Target, a NIF system FeS cluster assembly NifU C-terminal domain-containing protein from Candidatus Uhrbacteria: MDARLQIEEGIAHLKPILASAGRAIDVVEVATPKAVIRLSGFCGGCACSDSYKQGLRDLIAERCPELTDISFIEV

Starting binder, a nanobody (VHH) of 120 residues, numbered sequentially rather than by an antibody scheme: EVQLVESGGGLVQPGGSLRLSCAASGFTISDYYMAWFRQAPGKEREFVAESTSGGIKFYGASVVGRFTMSRDDSKNTVYLQMNSLRAEDTAVYYCAALRSSSEDGEYEYWGQGTLVTVSS

Backbone model:
Amino acid sequence: MDARLQIEEGIAHLKPILASAGRAIDVVEVATPKAVIRLSGFCGGCACSDSYKQGLRDLIAERCPELTDISFIEV
Amino acid sequence: EVQLVESGGGLVQPGGSLRLSCAASGFTISDYYMAWFRQAPGKEREFVAESTSGGIKFYGASVVGRFTMSRDDSKNTVYLQMNSLRAEDTAVYYCAALRSSSEDGEYEYWGQGTLVTVSS
């Protein structure tokens, strides 16, 4: 399965949950070994933002181990 | 027959702790994302926590740092450790399951809930 689809499938159910709190996670780019993820509406550098970044790195490592360079854009 | 059965709810004072359990039967949780939701009277259901099939955790902003979810696949059970409880944590807590391969993202199984009351 396509690496982008693997990530999107793993986070699809979180999107409406986050949207109700004014937050979003979007897959911006997937070009092996790199992935760029956008976090919107999180407070940058807070425990919640850092927790989600780590969770997403772990999820990607589990589902798409070929993606080793994970970057986040916080808006 | 598929069932999720929550237990461990009760009355607790503010600042206290409580541990909820959710025992699954009729399916094995190893292929499922497991989650906790809660619903307070007059409010919409709120996401509390989730554990992916691989044990990756996500938390709602209102509980992060206070609640910890865990899973024990060998016992087909998930837990929610709730610390530093506040009056606003009062709700019926529901366990839910989502097959990890699901494309639509809709939780497939729901428990009947356990009541947690935080009152001084």

The site is largely helical, with the target's His13, Leu14 and Ile17 on one stretch and Tyr52, Gly55, Leu56, Asp58 and Leu59 on another. The binder's Tyr33 (CDR1), Glu50 (CDR2), Leu98 and Tyr107 (both CDR3) gather around His13, while its framework residues Phe37 and Phe47 cover Ile17. CDR2 meets the second stretch through Ile56, Phe58 and the backbone of Tyr59.

All structures here are computed, and the effect of each mutation is judged from a prediction rather than a measurement. Each candidate is built on the best design so far and compared with it.

## Candidate 1: positions 54 and 56

With arginine in place of Gly54 and methionine in place of Ile56, both in CDR2, the modelled interaction gets weaker. Gly54 only grazes the target's Glu62, while Ile56 rests on its Gly55, Asp58 and Leu59. The candidate has no reliable pose, and either mutation could be responsible. Neither is kept.

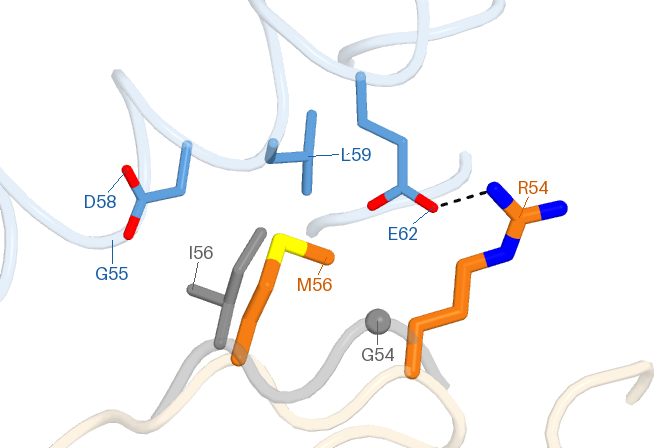
Arginine in place of Gly54 and methionine in place of Ile56, with old side chains in gray, new ones in orange and the target's Gly55, Asp58, Leu59 and Glu62 in blue. Each close-up shows one of several predicted models, with close polar atoms joined by dashes; the description keeps to bonds found in a majority of the models.

## Candidate 2: position 100

Arginine in place of Ser100, in CDR3, leaves the prediction about level. The serine brushes the target's Arg63, and the arginine forms no consistent contact. A long, flexible, charged side chain can probably stay in solvent here. Ser100 remains.

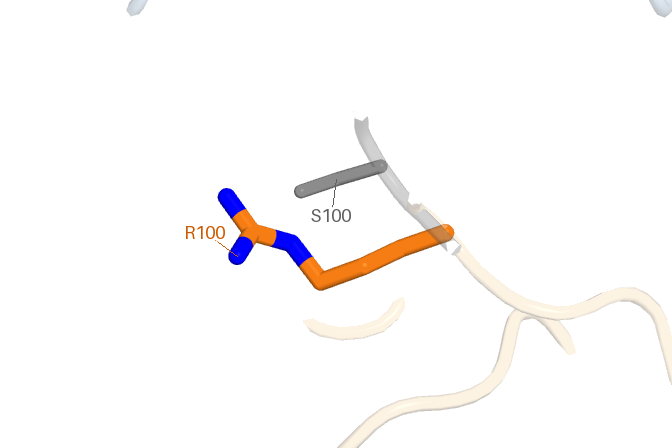
Arginine in place of Ser100, with no target residue near enough to draw.

## Candidate 3: position 33

Arginine in place of Tyr33, in CDR1, is computed to be unfavorable. The tyrosine lies against the target's His13, and with arginine the binder cannot be placed with confidence. A flat aromatic ring plausibly suits the histidine better than a mobile, charged chain does. The tyrosine stays.

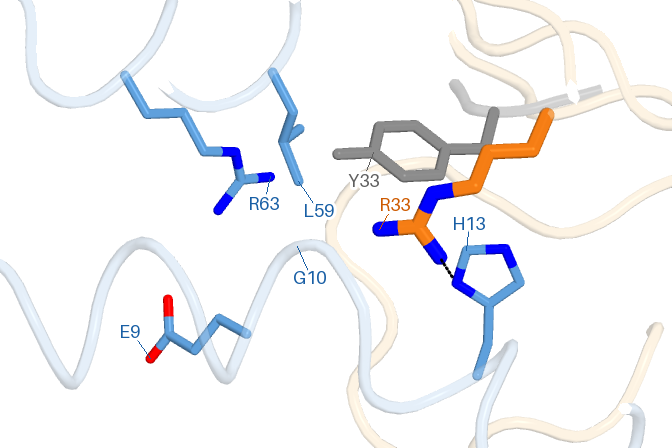
Arginine in place of Tyr33, with the target's Glu9, Gly10, His13, Leu59 and Arg63.

## Candidate 4: position 107

The candidate with aspartate in place of Tyr107, in CDR3, comes out behind in the prediction. This tyrosine also leans on the target's His13, and the new complex is too uncertain to read. Aspartate offers much less packing surface and is costly to shield from water, either of which could explain the loss. It is dropped.

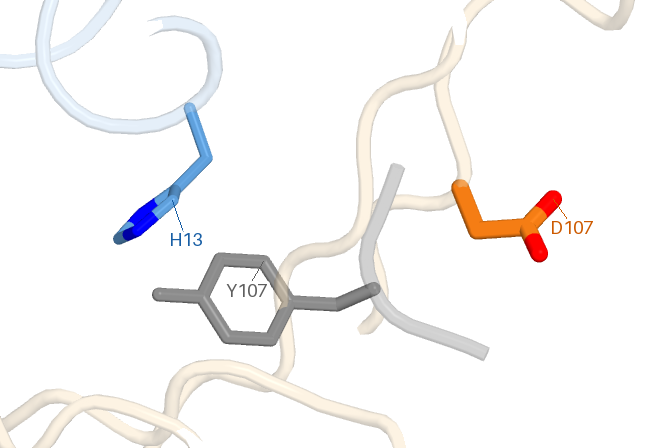
Aspartate in place of Tyr107, beside the target's His13.

## Candidate 5: position 100

Leucine in place of Ser100 weakens the modelled interaction. The serine's marginal contact with the target's Arg63 gives way to an unresolved pose. Since the longer arginine is tolerated, size alone is an unlikely cause, and a hydrophobic group may simply suit this part of CDR3 poorly. The serine is retained.

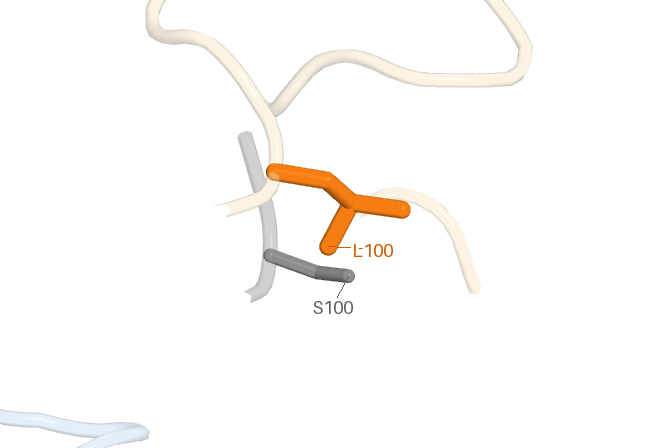
Leucine in place of Ser100, with no target residue within drawing range.

## Candidate 6: position 105

Alanine in place of Gly105, in CDR3, makes no appreciable difference to the prediction. The glycine skims the target's His13, whereas the alanine sits against its Pro16. Elsewhere, the binder's Val64 reaches the target's Cys48. These small nonpolar contacts bring no net gain, so the mutation is not adopted.

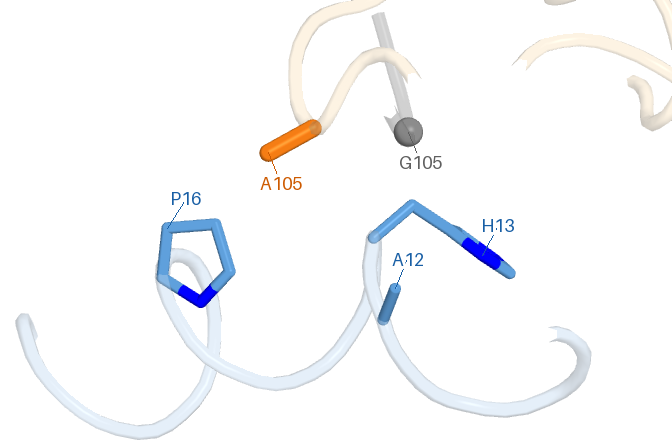
Alanine in place of Gly105, with the target's Ala12, His13 and Pro16.

## Candidate 7: position 59

Phenylalanine in place of Tyr59, in CDR2, is computed to be roughly neutral. The tyrosine's backbone hydrogen bonds to the target's Tyr52, while the phenylalanine makes only glancing contact with Ser51 and Tyr52. The binder's Val64 again meets the target's Cys48. Neither the hydroxyl nor the backbone bond appears essential, though the Val64 contact could offset a loss. Tyr59 stays.

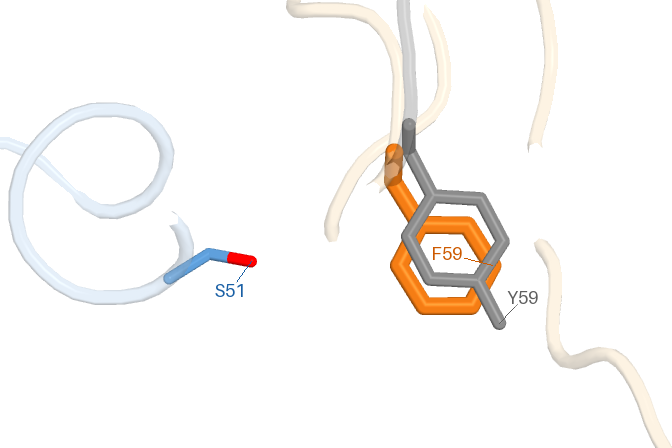
Phenylalanine in place of Tyr59, near the target's Ser51.

## Candidate 8: position 100

With tyrosine in place of Ser100, the candidate falls behind in the prediction. Serine hardly meets the target's Arg63, and tyrosine yields no dependable pose, so contacts do not explain the result. Alongside leucine and arginine, it suggests that this position tolerates strongly hydrophilic side chains better than large hydrophobic or aromatic ones. The mutation is set aside.

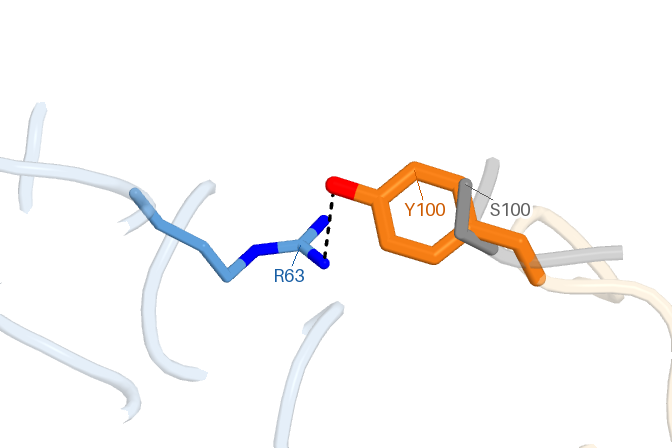
Tyrosine in place of Ser100, with the target's Arg63.

## Candidate 9: positions 54 and 56

Serine in place of Gly54, together with phenylalanine in place of Ile56, is computed to be unfavorable. The original pair sits by the target's Gly55, Asp58, Leu59 and Glu62, and the new pair gives no trustworthy arrangement. A ring may be too bulky where the isoleucine meets the helix, but its effect cannot be separated from the serine's. Both are discarded.

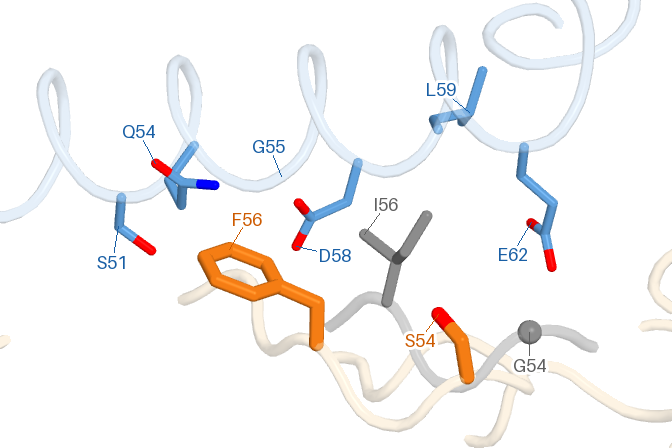
Serine in place of Gly54 and phenylalanine in place of Ile56, with target residues including Gly55, Asp58, Leu59 and Glu62.

## Candidate 10: position 54

With glutamate in place of Gly54, the modelled interaction gets stronger. Where glycine scarcely reaches the target's Glu62, the glutamate lies along that residue and forms a salt bridge with the target's Arg63. The charge pair is the likely source of the gain, apparently outweighing the nearby acid. The binder's Val64 also touches the target's Cys48, but it does so in neutral candidates too. This becomes the best design so far.

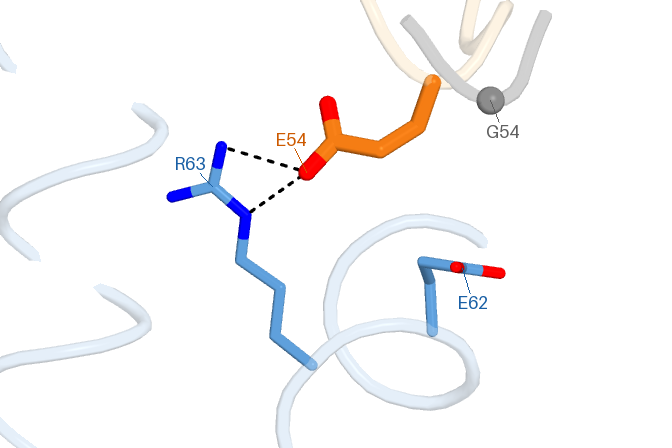
Glutamate in place of Gly54, with the target's Glu62 and Arg63.

## Candidate 11: position 33

Arginine in place of Tyr33, now alongside Glu54, comes out behind in the prediction. In this background the tyrosine both rests on the target's His13 and hydrogen bonds to its Arg63. The arginine version again has no credible pose. It removes the ring and may bring a positive charge close to Arg63. Tyr33 is kept.

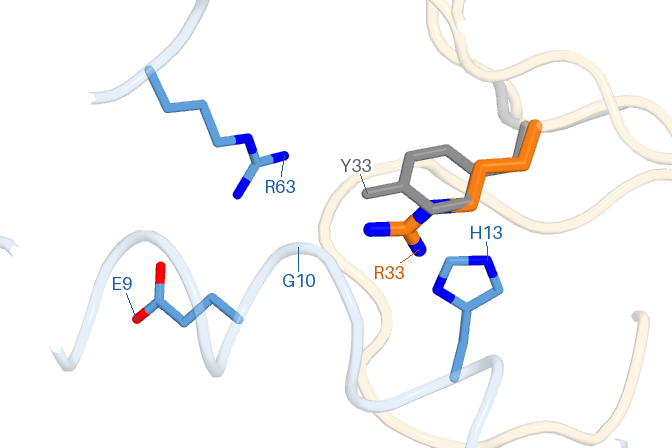
Arginine in place of Tyr33, with the target's Glu9, Gly10, His13 and Arg63.

## Candidate 12: position 56

Methionine in place of Ile56, on its own, makes the modelled interaction much weaker. Isoleucine fits against the target's Gly55, Asp58 and Leu59, while methionine leaves the binder's placement uncertain. Both are hydrophobic, so shape is the likelier issue: a compact, branched side chain may seat on this helix better than a long, flexible one. Methionine could therefore account for the loss in candidate 1, and it is not carried forward.

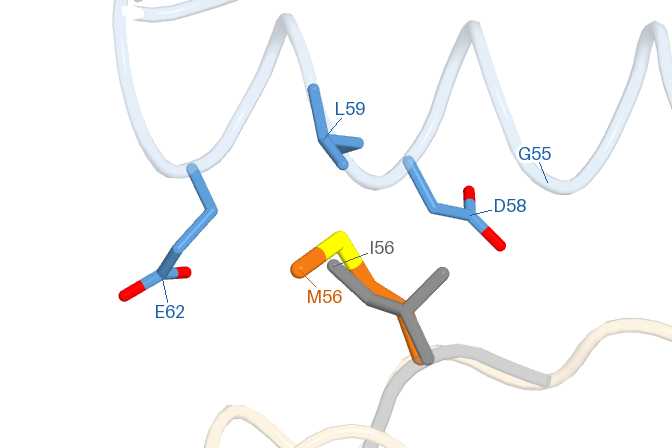
Methionine in place of Ile56, with the target's Gly55, Asp58, Leu59 and Glu62.

## Candidate 13: position 103

Tyrosine in place of Glu103, in CDR3, is computed to be favorable. The glutamate has no stable contact in the best design so far, and in the starting design it lies near the like-charged Glu9 of the target. The tyrosine packs against Glu9 and Ala12, and its backbone hydrogen bonds to that of the target's His13. The binder's Phe37 also regains its contact with the target's Ile17. Removing a possible repulsion and adding a broad ring may both help. Tyr103 joins Glu54.

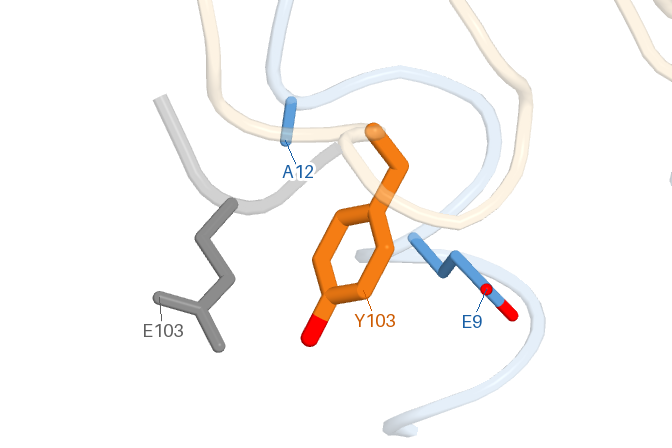
Tyrosine in place of Glu103, with the old binder laid onto the new pose and the target's Glu9 and Ala12 shown.

## Candidate 14: position 56

With valine in place of Ile56, the candidate comes out ahead in the prediction. Valine covers the same target residues, Gly55, Asp58 and Leu59, and the binder's Tyr33 gains a hydrogen bond to the backbone of the target's Glu9. Valine keeps isoleucine's branch near the backbone with one carbon fewer. Together with the methionine result, this suggests a tight space where a shorter side chain lets the binder settle. Val56 is carried forward.

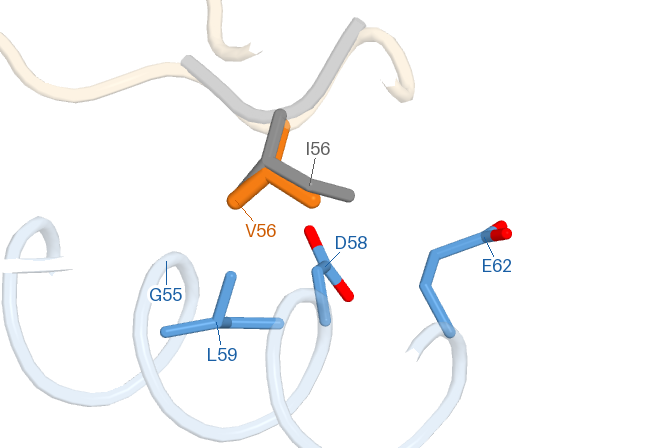
Valine in place of Ile56, with the target's Gly55, Asp58, Leu59 and Glu62.

## Candidate 15: position 104

The modelled interaction is essentially unchanged by glycine in place of Asp104, in CDR3. Both residues make only light contact with the target's Ala12 and His13. The binder loses the hydrogen bonds from Tyr33 to the target's Glu9 backbone and from Tyr103 to its His13 backbone, which suggests that neither bond is decisive. Asp104 remains.

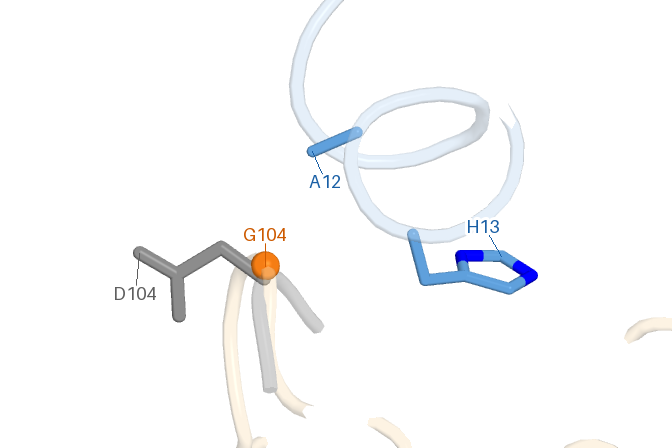
Glycine in place of Asp104, with the target's Ala12 and His13.

## Candidate 16: positions 52 and 99

Serine in place of Thr52 in CDR2, combined with proline in place of Arg99 in CDR3, strengthens the modelled interaction. The threonine just reaches the target's Leu59, while the serine, arginine and proline have no lasting target contact. The binder's Val64 now rests on the target's Ser51, but Tyr33 loses its bond to the target's Glu9, Phe47 leaves Leu14, and Val56 leaves Gly55.

These shifts do not explain the gain. Proline might stiffen CDR3, or serine might ease the fit of CDR2, but neither is tested alone. Both are kept.

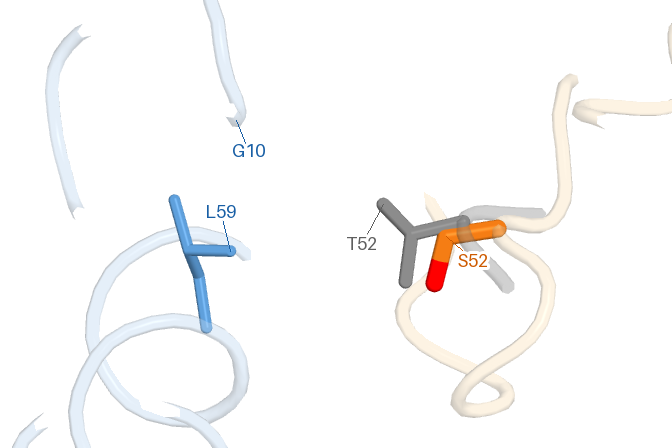
Serine in place of Thr52, with the target's Gly10 and Leu59.

## Candidate 17: position 54

Histidine in place of Glu54 is computed to be unfavorable. It still lies against the target's Glu62 and adds a hydrogen bond to it, but the salt bridge with the target's Arg63 is gone. The binder's Val64 also moves from the target's Ser51 to Cys48. The new bond seems a poor trade for the charge pair, which supports that explanation for glutamate's advantage over glycine. Glu54 stays.

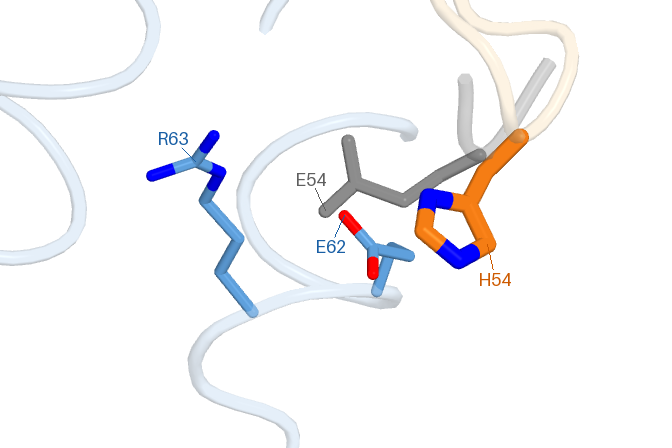
Histidine in place of Glu54, with the target's Glu62 and Arg63.

## Candidate 18: positions 58 and 98

With isoleucine in place of Phe58 in CDR2 and tyrosine in place of Leu98 in CDR3, the candidate comes out far behind in the prediction. Phe58 spans the target's Leu14, Tyr52, Gly55 and Leu56, and Leu98 sits against its His13. No convincing pose emerges after the change. Isoleucine may underfill the hydrophobic patch, or tyrosine may crowd the histidine, and the pair cannot tell these apart. Neither is adopted.

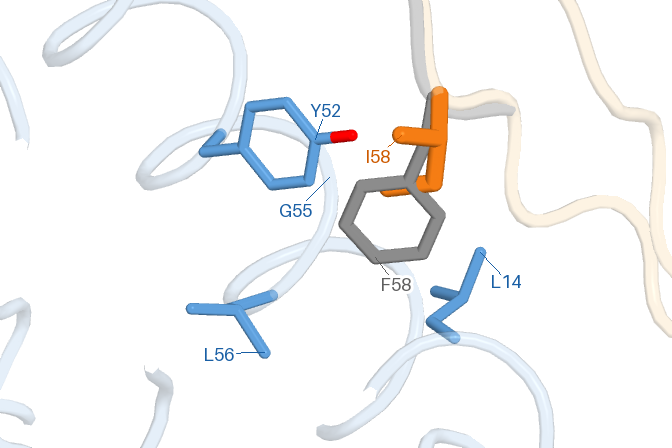
Isoleucine in place of Phe58, with the variant laid onto the earlier design's pose and the target's Leu14, Tyr52, Gly55 and Leu56 shown.

## The resulting design

The best design overall is candidate 16, which carries Ser52, Glu54, Val56, Pro99 and Tyr103. It comes out far ahead of the starting binder in the prediction, and its interface is modelled with confidence.

Its sequence: EVQLVESGGGLVQPGGSLRLSCAASGFTISDYYMAWFRQAPGKEREFVAESSSEGVKFYGASVVGRFTMSRDDSKNTVYLQMNSLRAEDTAVYYCAALPSSSYDGEYEYWGQGTLVTVSS

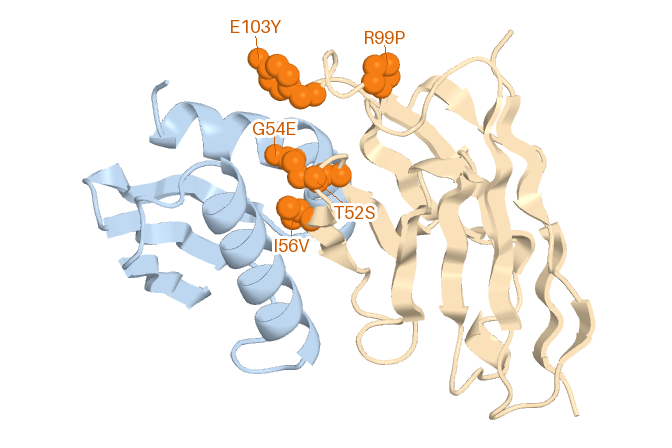
The final complex, with the target in pale blue, the binder in pale orange and side chains that differ from the start as orange spheres.

## What the predictions favor

The modelled interface centers on the target's His13, enclosed by the binder's Tyr33, Leu98 and Tyr107 and hydrogen bonded by Glu50. The predictions favor both tyrosines over the charged replacements tried. They also favor tyrosine over an acid at binder position 103, beside the target's Glu9.

On the other helical stretch, they favor glutamate at binder position 54 to pair with the target's Arg63, and a small, branched valine at 56 against its Asp58 and Leu59. The binder's Phe58 covers the hydrophobic patch between the two stretches, Phe37 and Phe47 cover the target's Ile17, and Ala61 and Val64 meet its Ala47, Cys48 and Ser51, though none of these is tested alone. Ser52 and Pro99 in the binder are supported only as a pair.

The predictions argue against methionine at binder position 56, arginine at 33, aspartate at 107, leucine or tyrosine at 100, and exchanging Glu54 for histidine. They also argue against combining isoleucine at 58 with tyrosine at 98, or serine at 54 with phenylalanine at 56. The mutations tried at 59, 104 and 105 are computed to change little.